The target is a PemK family protein from Halococcus, and the sequence shown may be just one domain of it.

Target sequence: MTYQRGDVIWAVDPYRSGSNSRPWVLISNDSLPYADSEYIAMILTTKSHPGNRRLTASDWEYGGSPRTSYISPWTVGTIKHDQTRTVQGRLGVGVVEEVVGELESYIEAEESA

The binder is a nanobody of 118 residues.

Starting sequence: QVQLVESGGGLVQAGGSLRLSCAASRSIDTFVIIGWYRQAPGKQRELVADIFLNGVARYADSVKGRFTIARDNAKNTAYLQMNSLKPEDTAVYYCNAYDEDLGDGELWGQGTQVTVSS

Predicted structure:
Amino acid sequence: MTYQRGDVIWAVDPYRSGSNSRPWVLISNDSLPYADSEYIAMILTTKSHPGNRRLTASDWEYGGSPRTSYISPWTVGTIKHDQTRTVQGRLGVGVVEEVVGELESYIEAEESA
Amino acid sequence: QVQLVESGGGLVQAGGSLRLSCAASRSIDTFVIIGWYRQAPGKQRELVADIFLNGVARYADSVKGRFTIARDNAKNTAYLQMNSLKPEDTAVYYCNAYDEDLGDGELWGQGTQVTVSS
């Protein structure tokens, strides 16, 4: 396993035709059953949609983006290691925890009765 | 369409130097990474060196200390200075870039042959 949680990696999008890659932030941990060859990830996009988390320079441990970029917390996929091309940088623990929390808020069961 | 054009390849004796250039057909300001891969006959394409938009560079272990990558945003060009060349460096060298836009976001040049004779 060469990438870790918070890495922003470029990988082929498994849901698009063609071979173009796009950036994804890795959010999975080592408890994932195939963690040595797979990742759970959220897309990065330059589009400002409601609910997207805007990234600033302070969100990056290293690397960065020339344009304003966002994480889409509900646009989640499984990325296989052999689909990865390169790493663009790494996001800090704080922003990763924020977007994981936002994903959880969309999928948690409601407890009201 | 963005095009990447490599130049500077050729035949050189072991111990010699070459400088590769990769010229882009437009501004490289949106290229998060630009760099070089190489492919020798019968081998898989491998990363040689690349450089972030902020100037931080990465190198394959096999070329560290011998190769230097730079980008010149004013000329829309990246350069690979290759010193102390070895026969094992013989390959087709491809310029590669990752543009933040997702259309043809992963960009490749046509390649330039580098041949190092012993």
């Amino acid at each position: 396993m060469t990438y870790q949680r918070g890495d922003v990696i470029w990988a082929v999008d498994p849901y698009r035709s063609g071979s173009n890659s796009r950036p994804w932030v890795l959010i999975s941990n080592d408890s994932l059953p195939y963690a040595d060859s797979e990742y759970i990830a959220m897309i990065l996009t330059t589009k400002s949609h409601p609910g997207n988390r805007r990234l600033t320079a302070s969100d990056w441990e290293y690397g960065g983006s020339p344009r304003t970029s966002y994480i889409s917390p509900w646009t989640v996929g499984t990325i296989k290691h052999d689909q990865t091309r390169t790493v663009q940088g790494r996001l800090g623990v704080g922003v990763v925890e924020e977007v994981v929390g936002e994903l959880e808020s969309y999928i948690e069961a409601e407890e009201s009765a | 369409q963005v095009q990447l054009v490599e130049s500077g390849g050729g035949l050189v004796q072991a111990g010699g130097s070459l400088r590769l250039s990769c010229a882009a057909s437009r501004s490289i300001d949106t290229f998060v990474i630009i760099g070089w891969y190489r492919q020798a006959p019968g081998k898989q394409r491998e990363l040689v060196a690349d450089i972030f938009l902020n100037g931080v560079a990465r190198y394959a272990d096999s070329v560290k200390g011998r190769f230097t990558i730079a980008r010149d945003n004013a000329k829309n060009t990246a350069y690979l200075q290759m010193n102390s060349l070895k026969p094992e460096d013989t390959a087709v060298y491809y310029c590669n870039a990752y543009d933040e836009d997702l259309g043809d976001g992963e960009l490749w040049g046509q390649g330039t042959q580098v041949t190092v004779s012993s």

The site combines target strand residues, including W10, S21 and R85 to G89, with loop residues, including N20, T46 and Y62 to R67. Numbering runs sequentially along each chain and follows no antibody scheme. Changes always refer to the binder. All structures and binding effects here come from computation, not experiment.

## Design 1

With L53D + E106Y, predicted affinity falls relative to the start. No reliable pose emerges, so only the old contacts offer clues. L53 in CDR2 lies against target S65 and P66, while E106 in CDR3 hydrogen-bonds to target S21 and forms a salt bridge with target R85. Aspartate puts charge on a packing surface, and tyrosine cannot make the salt bridge, so either could be costly.

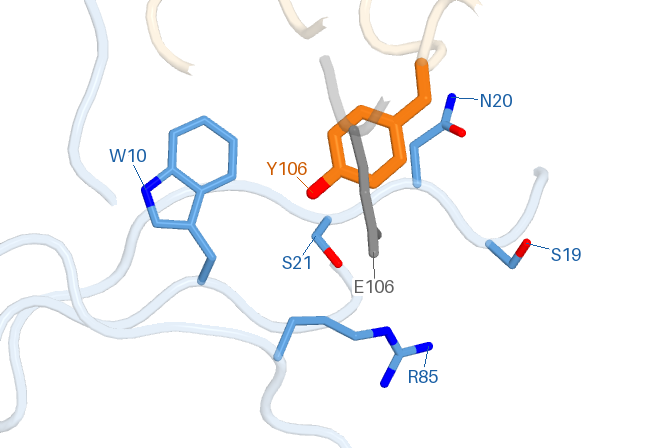
E106Y near target S21 and R85, with the old side chain gray, the new one orange and target residues blue. Here and below, any dashes link polar atoms that lie close in one sampled model; the discussion ignores those that don't recur across predictions.

## Design 2

D29E + R58N is a poorer predicted binder than the start, and its placement is uncertain. D29 in CDR1 only grazes target P66, but R58 in CDR2 hydrogen-bonds to target T86 and the backbone of target V87. Asparagine is probably too short to reach these partners.

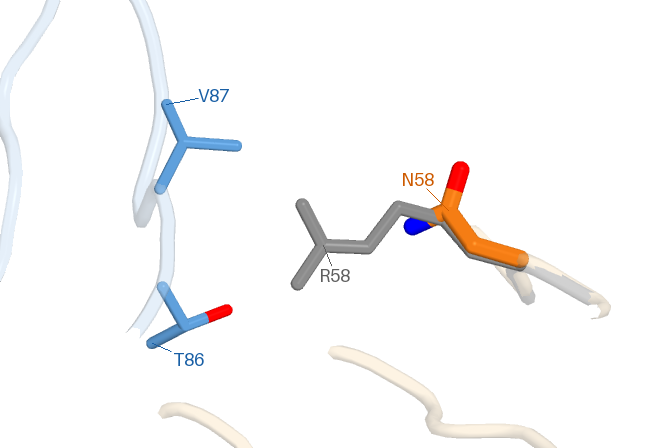
R58N laid onto the earlier pose, beside target T86 and V87.

## Design 3

F52S + Y98S lowers predicted affinity, again without a dependable pose. F52 in CDR2 covers target Y62, G63 and Q88, and Y98 in CDR3 rests on target W10, R85 and T86. Trading both rings for small polar serines likely removes much of the buried surface.

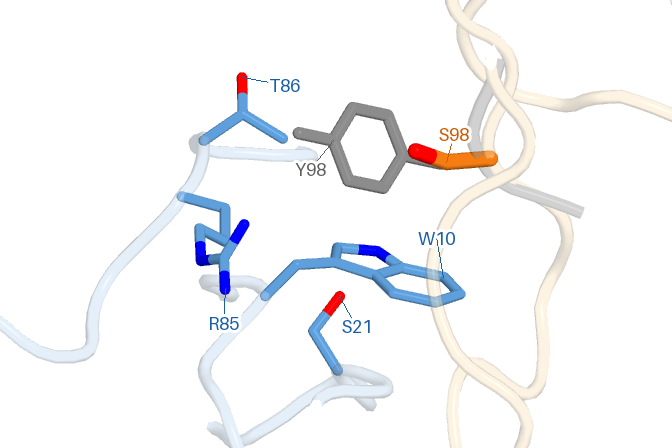
Y98S laid onto the earlier pose, beside target W10, R85 and T86.

## Design 4

Predicted affinity rises sharply with Y98F + G103S, which becomes the best design so far. F98 keeps the contacts with target W10, R85 and T86, so the hydroxyl appears dispensable. G103 brushes target N20, whereas S103 has no steady partner, yet binder D104 and E106 gain backbone hydrogen bonds to that asparagine. Serine may restrict CDR3 to a helpful shape, and phenylalanine may be easier to bury, but their contributions cannot be separated.

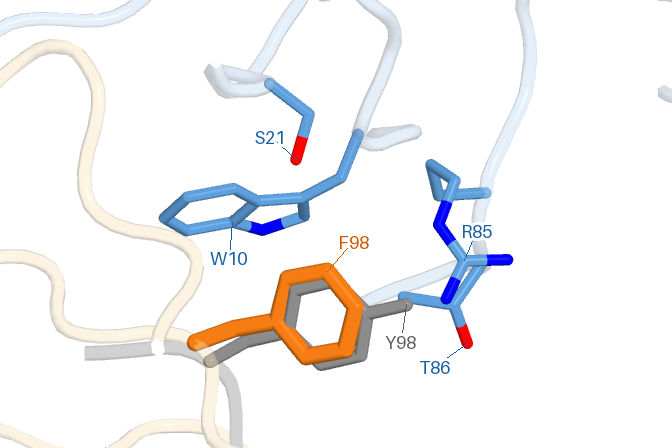
Y98F beside target W10, S21, R85 and T86.

## Design 5

F98L + D104N is a much poorer predicted binder than design 4, and its position on the target is unresolved. Leucine stays hydrophobic but lacks the flat face that F98 offers target W10 and R85. D104 bonds to target N20 through the backbone, which asparagine could also do, though losing the charge might alter the loop.

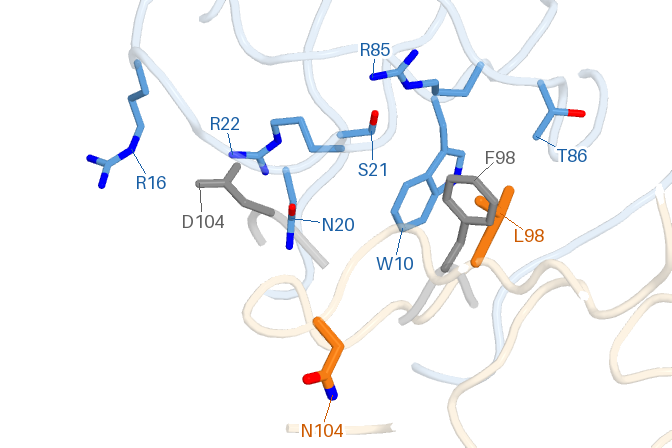
F98L + D104N with target W10, N20, R85 and T86.

## Design 6

For R58F + E106L, predicted affinity drops steeply and no convincing pose remains. Neither hydrophobic side chain can replace the hydrogen bond from R58 to target T86, or the bonds from E106 to target S21 and R85. These spots seem to need polar partners.

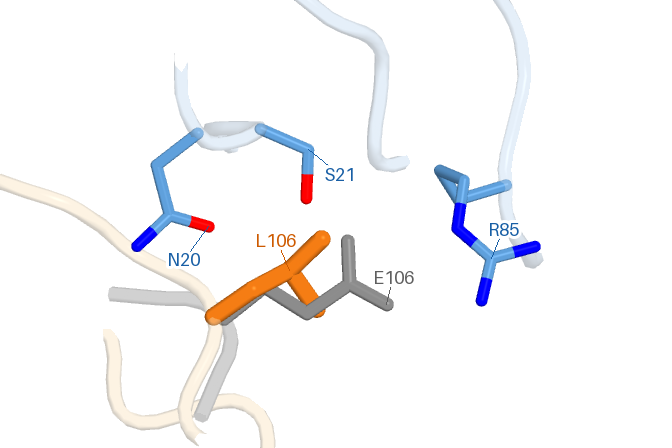
E106L laid onto the earlier pose, near target N20, S21 and R85.

## Design 7

I33F + D104S brings a large fall in predicted affinity. The binder shifts, and S104 merely skims target R85, without the backbone bond that D104 makes to target N20. Position 33 in CDR1 stays in light contact with target T86 and V87. Binder T30 moves from target R67 to P66 and binder F52 gains target Y62 and G63, but binder V32 loses target W10 and P66. The bulkier ring or the altered CDR3 may be displacing the interface.

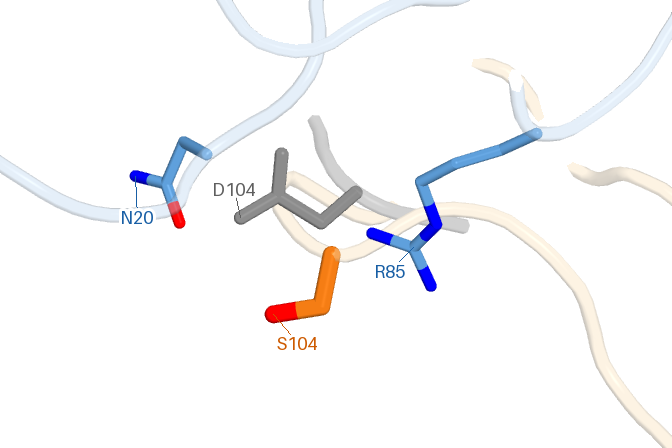
D104S near target N20 and R85, with the old binder laid onto the new pose.

## Design 8

F98Y + D99V is a far poorer predicted binder, with no trustworthy pose. Tyrosine at 98 packs on target W10, R85 and T86 in the starting design, so its return may not be the whole explanation. D99 hardly reaches target W10, but a branched valine could reshape CDR3.

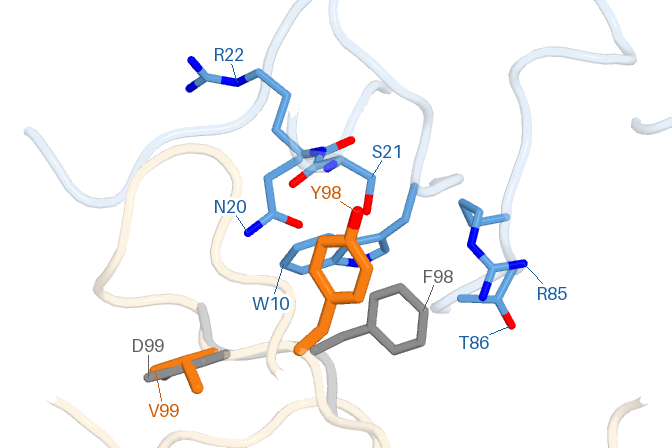
F98Y + D99V laid onto the earlier pose, near target W10, S21, R85 and T86.

## Design 9

With F52M + L53I, predicted affinity rises over design 4, and this is now the best design so far. Where F52 presses on target Q88, M52 lightly touches target Y62, G63, V87 and Q88. I53 sits on target P66, as leucine does. Flexible methionine may follow this surface more easily, but the contacts do not clearly explain the gain.

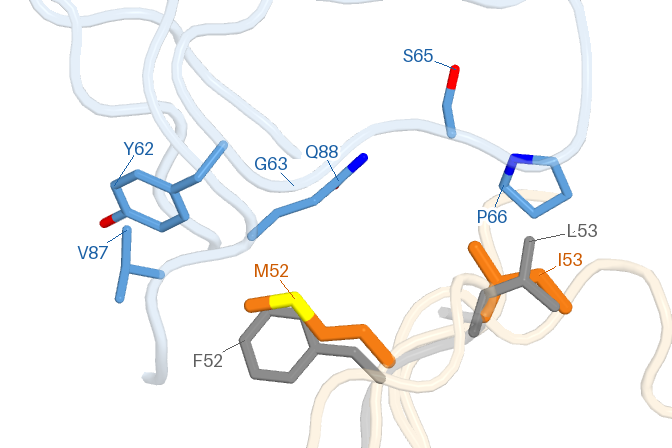
F52M + L53I beside target Y62, G63, P66, V87 and Q88.

## Design 10

D101E + L102G leaves predicted affinity about level, so design 9 stays. In CDR3, the longer E101 turns a glancing contact with target R67 into packing and a salt bridge, while G102 gives up the leucine's contact with target R22. Binder M52 also settles onto target Q88. Gains and losses may cancel, or neither position may matter much.

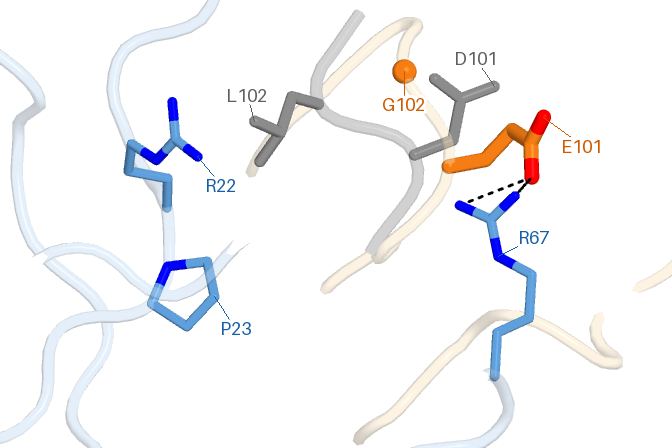
D101E + L102G near target R22, P23 and R67.

## Design 11

Predicted affinity falls a long way with F31M + G105R. Position 31 in CDR1 has no lasting target contact either way, and R105 in CDR3 grazes target W10, N20 and S21 just as glycine does. Binder E100 loses target T46 and gains a hydrogen bond to target S65. Such small differences do not explain the fall, which may instead reflect strain in the loops.

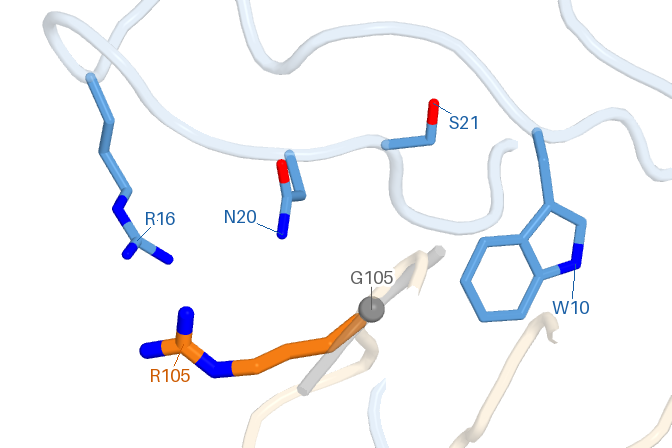
G105R near target W10, R16, N20 and S21.

## Design 12

I33L + F98M gives a much poorer predicted binder that cannot be placed with confidence. In design 9, I33 rests on target T86, which F98 also covers along with target W10 and R85. Both replacements are hydrophobic, suggesting that shape matters here, whether the branching of isoleucine or the ring of phenylalanine.

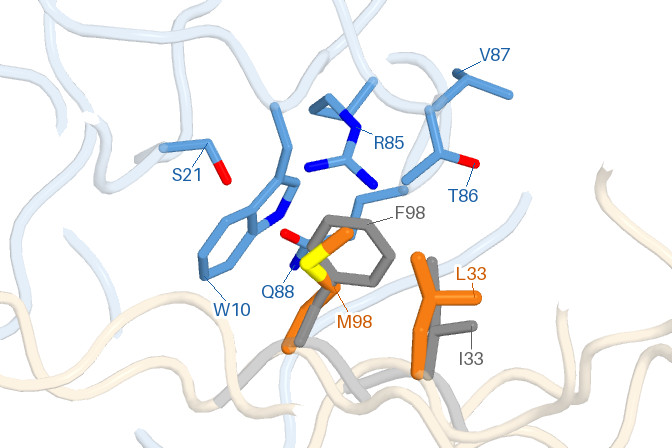
I33L + F98M beside target W10, R85, T86 and V87.

## Design 13

D29N + F31R cuts predicted affinity heavily and leaves the pose in doubt. D29 scarcely meets target P66 and F31 has no steady partner, so the contacts offer little explanation. F31 may support CDR1 from within, or the added positive charge may suit an arginine-bearing site badly.

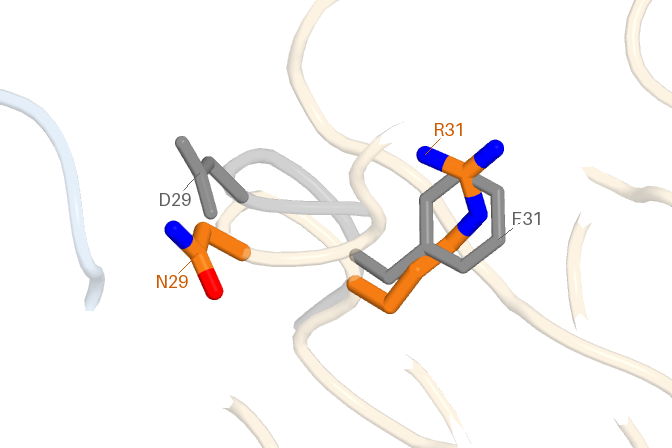
D29N + F31R, with no target residue close enough to be drawn.

## Design 14

D29I + E106G is a far poorer predicted binder and finds no clear pose. Isoleucine replaces an exposed charge at the fringe near target P66. Glycine removes the side chain that bonds to target S21 and R85, the more obvious loss, and may also loosen CDR3.

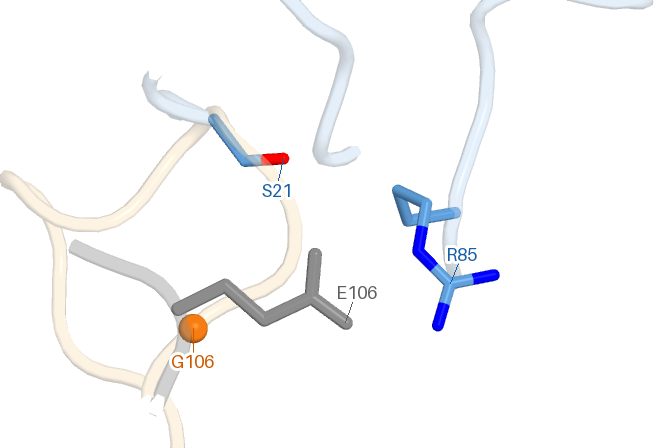
E106G laid onto the earlier pose, near target S21 and R85.

## Design 15

With G105T + E106Y, predicted affinity falls markedly, and the binding arrangement is uncertain. As in design 1, tyrosine removes the charge facing target R85. Threonine also adds a branched side chain close to target W10, N20 and S21, where the loop may need the freedom of glycine.

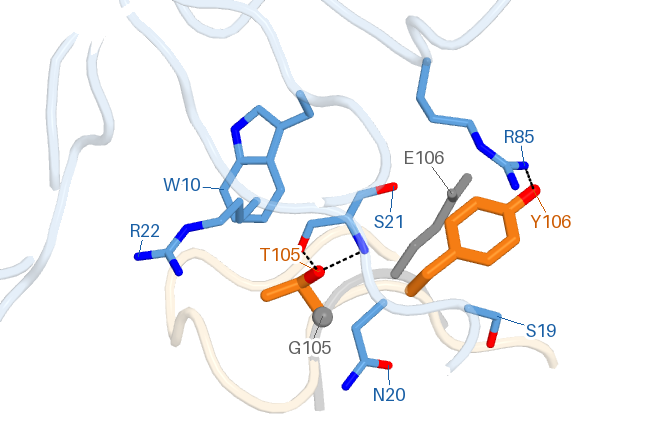
G105T + E106Y near target W10, N20, S21 and R85.

## Design 16

D29S + E106D is a considerably poorer predicted binder. D106 keeps the salt bridge with target R85, but loses the packing against it and the hydrogen bond to target S21, so charge without glutamate's reach may be insufficient. S29 still only brushes target P66. Binder T30 leaves target R67, while binder N54 gains target G63.

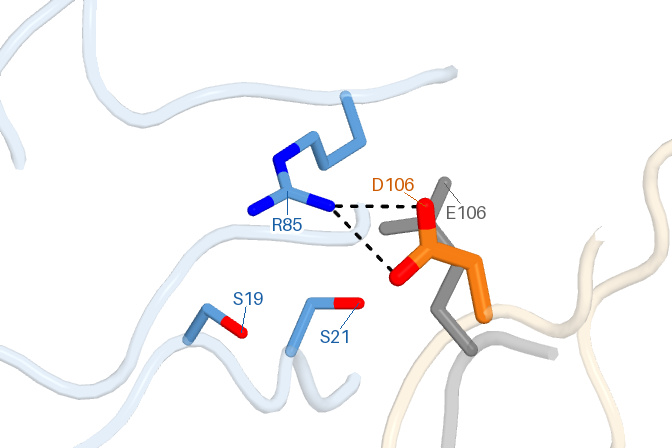
E106D beside target S19, S21 and R85.

## Design 17

N54D + E100W raises predicted affinity above design 9 and becomes the best design so far. In CDR2, N54 only skims target G63, whereas D54 packs against target Y62 and G63 and hydrogen-bonds to the glycine's backbone. In CDR3, W100 gives up the glutamate's bond to the backbone of target R67, but keeps target T46, P66 and R67 and adds target W10, P23, S69 and Q88. The large indole appears to fill space that glutamate leaves open.

Binder M52 and I53 also gain target G63 and G64 respectively, and binder T30 moves from target R67 to P66. Binder R58 loses its bond to target V87, and binder E106 its bond to target S21. Either change could be driving the net gain.

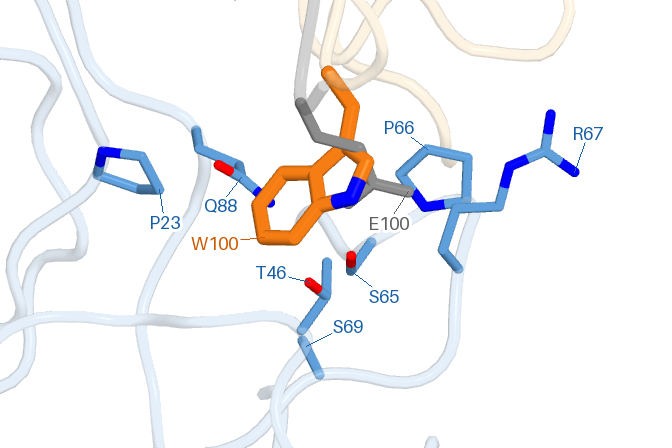
E100W among target P23, T46, P66, R67, S69 and Q88.

## What the target wants

Design 17 is the best overall, carrying F52M + L53I + N54D + Y98F + E100W + G103S. It is a far better predicted binder than the start, and its modelled interface is confident.

Final sequence: QVQLVESGGGLVQAGGSLRLSCAASRSIDTFVIIGWYRQAPGKQRELVADIMIDGVARYADSVKGRFTIARDNAKNTAYLQMNSLKPEDTAVYYCNAFDWDLSDGELWGQGTQVTVSS

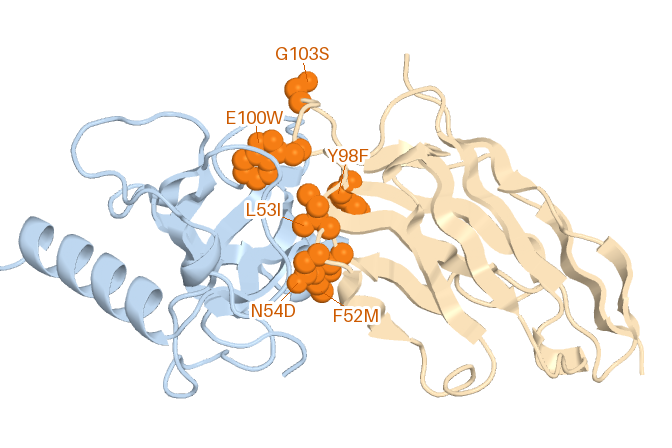
The final complex, with the target pale blue, the binder pale orange and side chains that differ from the start as orange spheres.

Every design pairs two changes, so preferences at single positions remain inferences. The predictions favor a hydrophobic center around target W10, with phenylalanine at binder 98, tryptophan at 100, and V32 and I33 alongside. In CDR2 they favor aliphatic side chains at 52 and 53 and a hydrogen-bond acceptor at 54 against the target's Y62 to P66 loop, with R58 retained beside target V87.

Around that center, they favor acids facing the target's arginines: glutamate at binder 106 for target R85, and aspartate or glutamate at 101 for target R67. Binder S103 and D104 lie against target N20, while L102 appears replaceable.

The predictions argue against replacing binder E106, even with aspartate, removing the ring at 98, or adding a side chain at G105. Designs that alter binder D29, F31, I33, R58, D99 or D104 also have lower predicted affinity, so even a residue with little target contact is not necessarily free to change.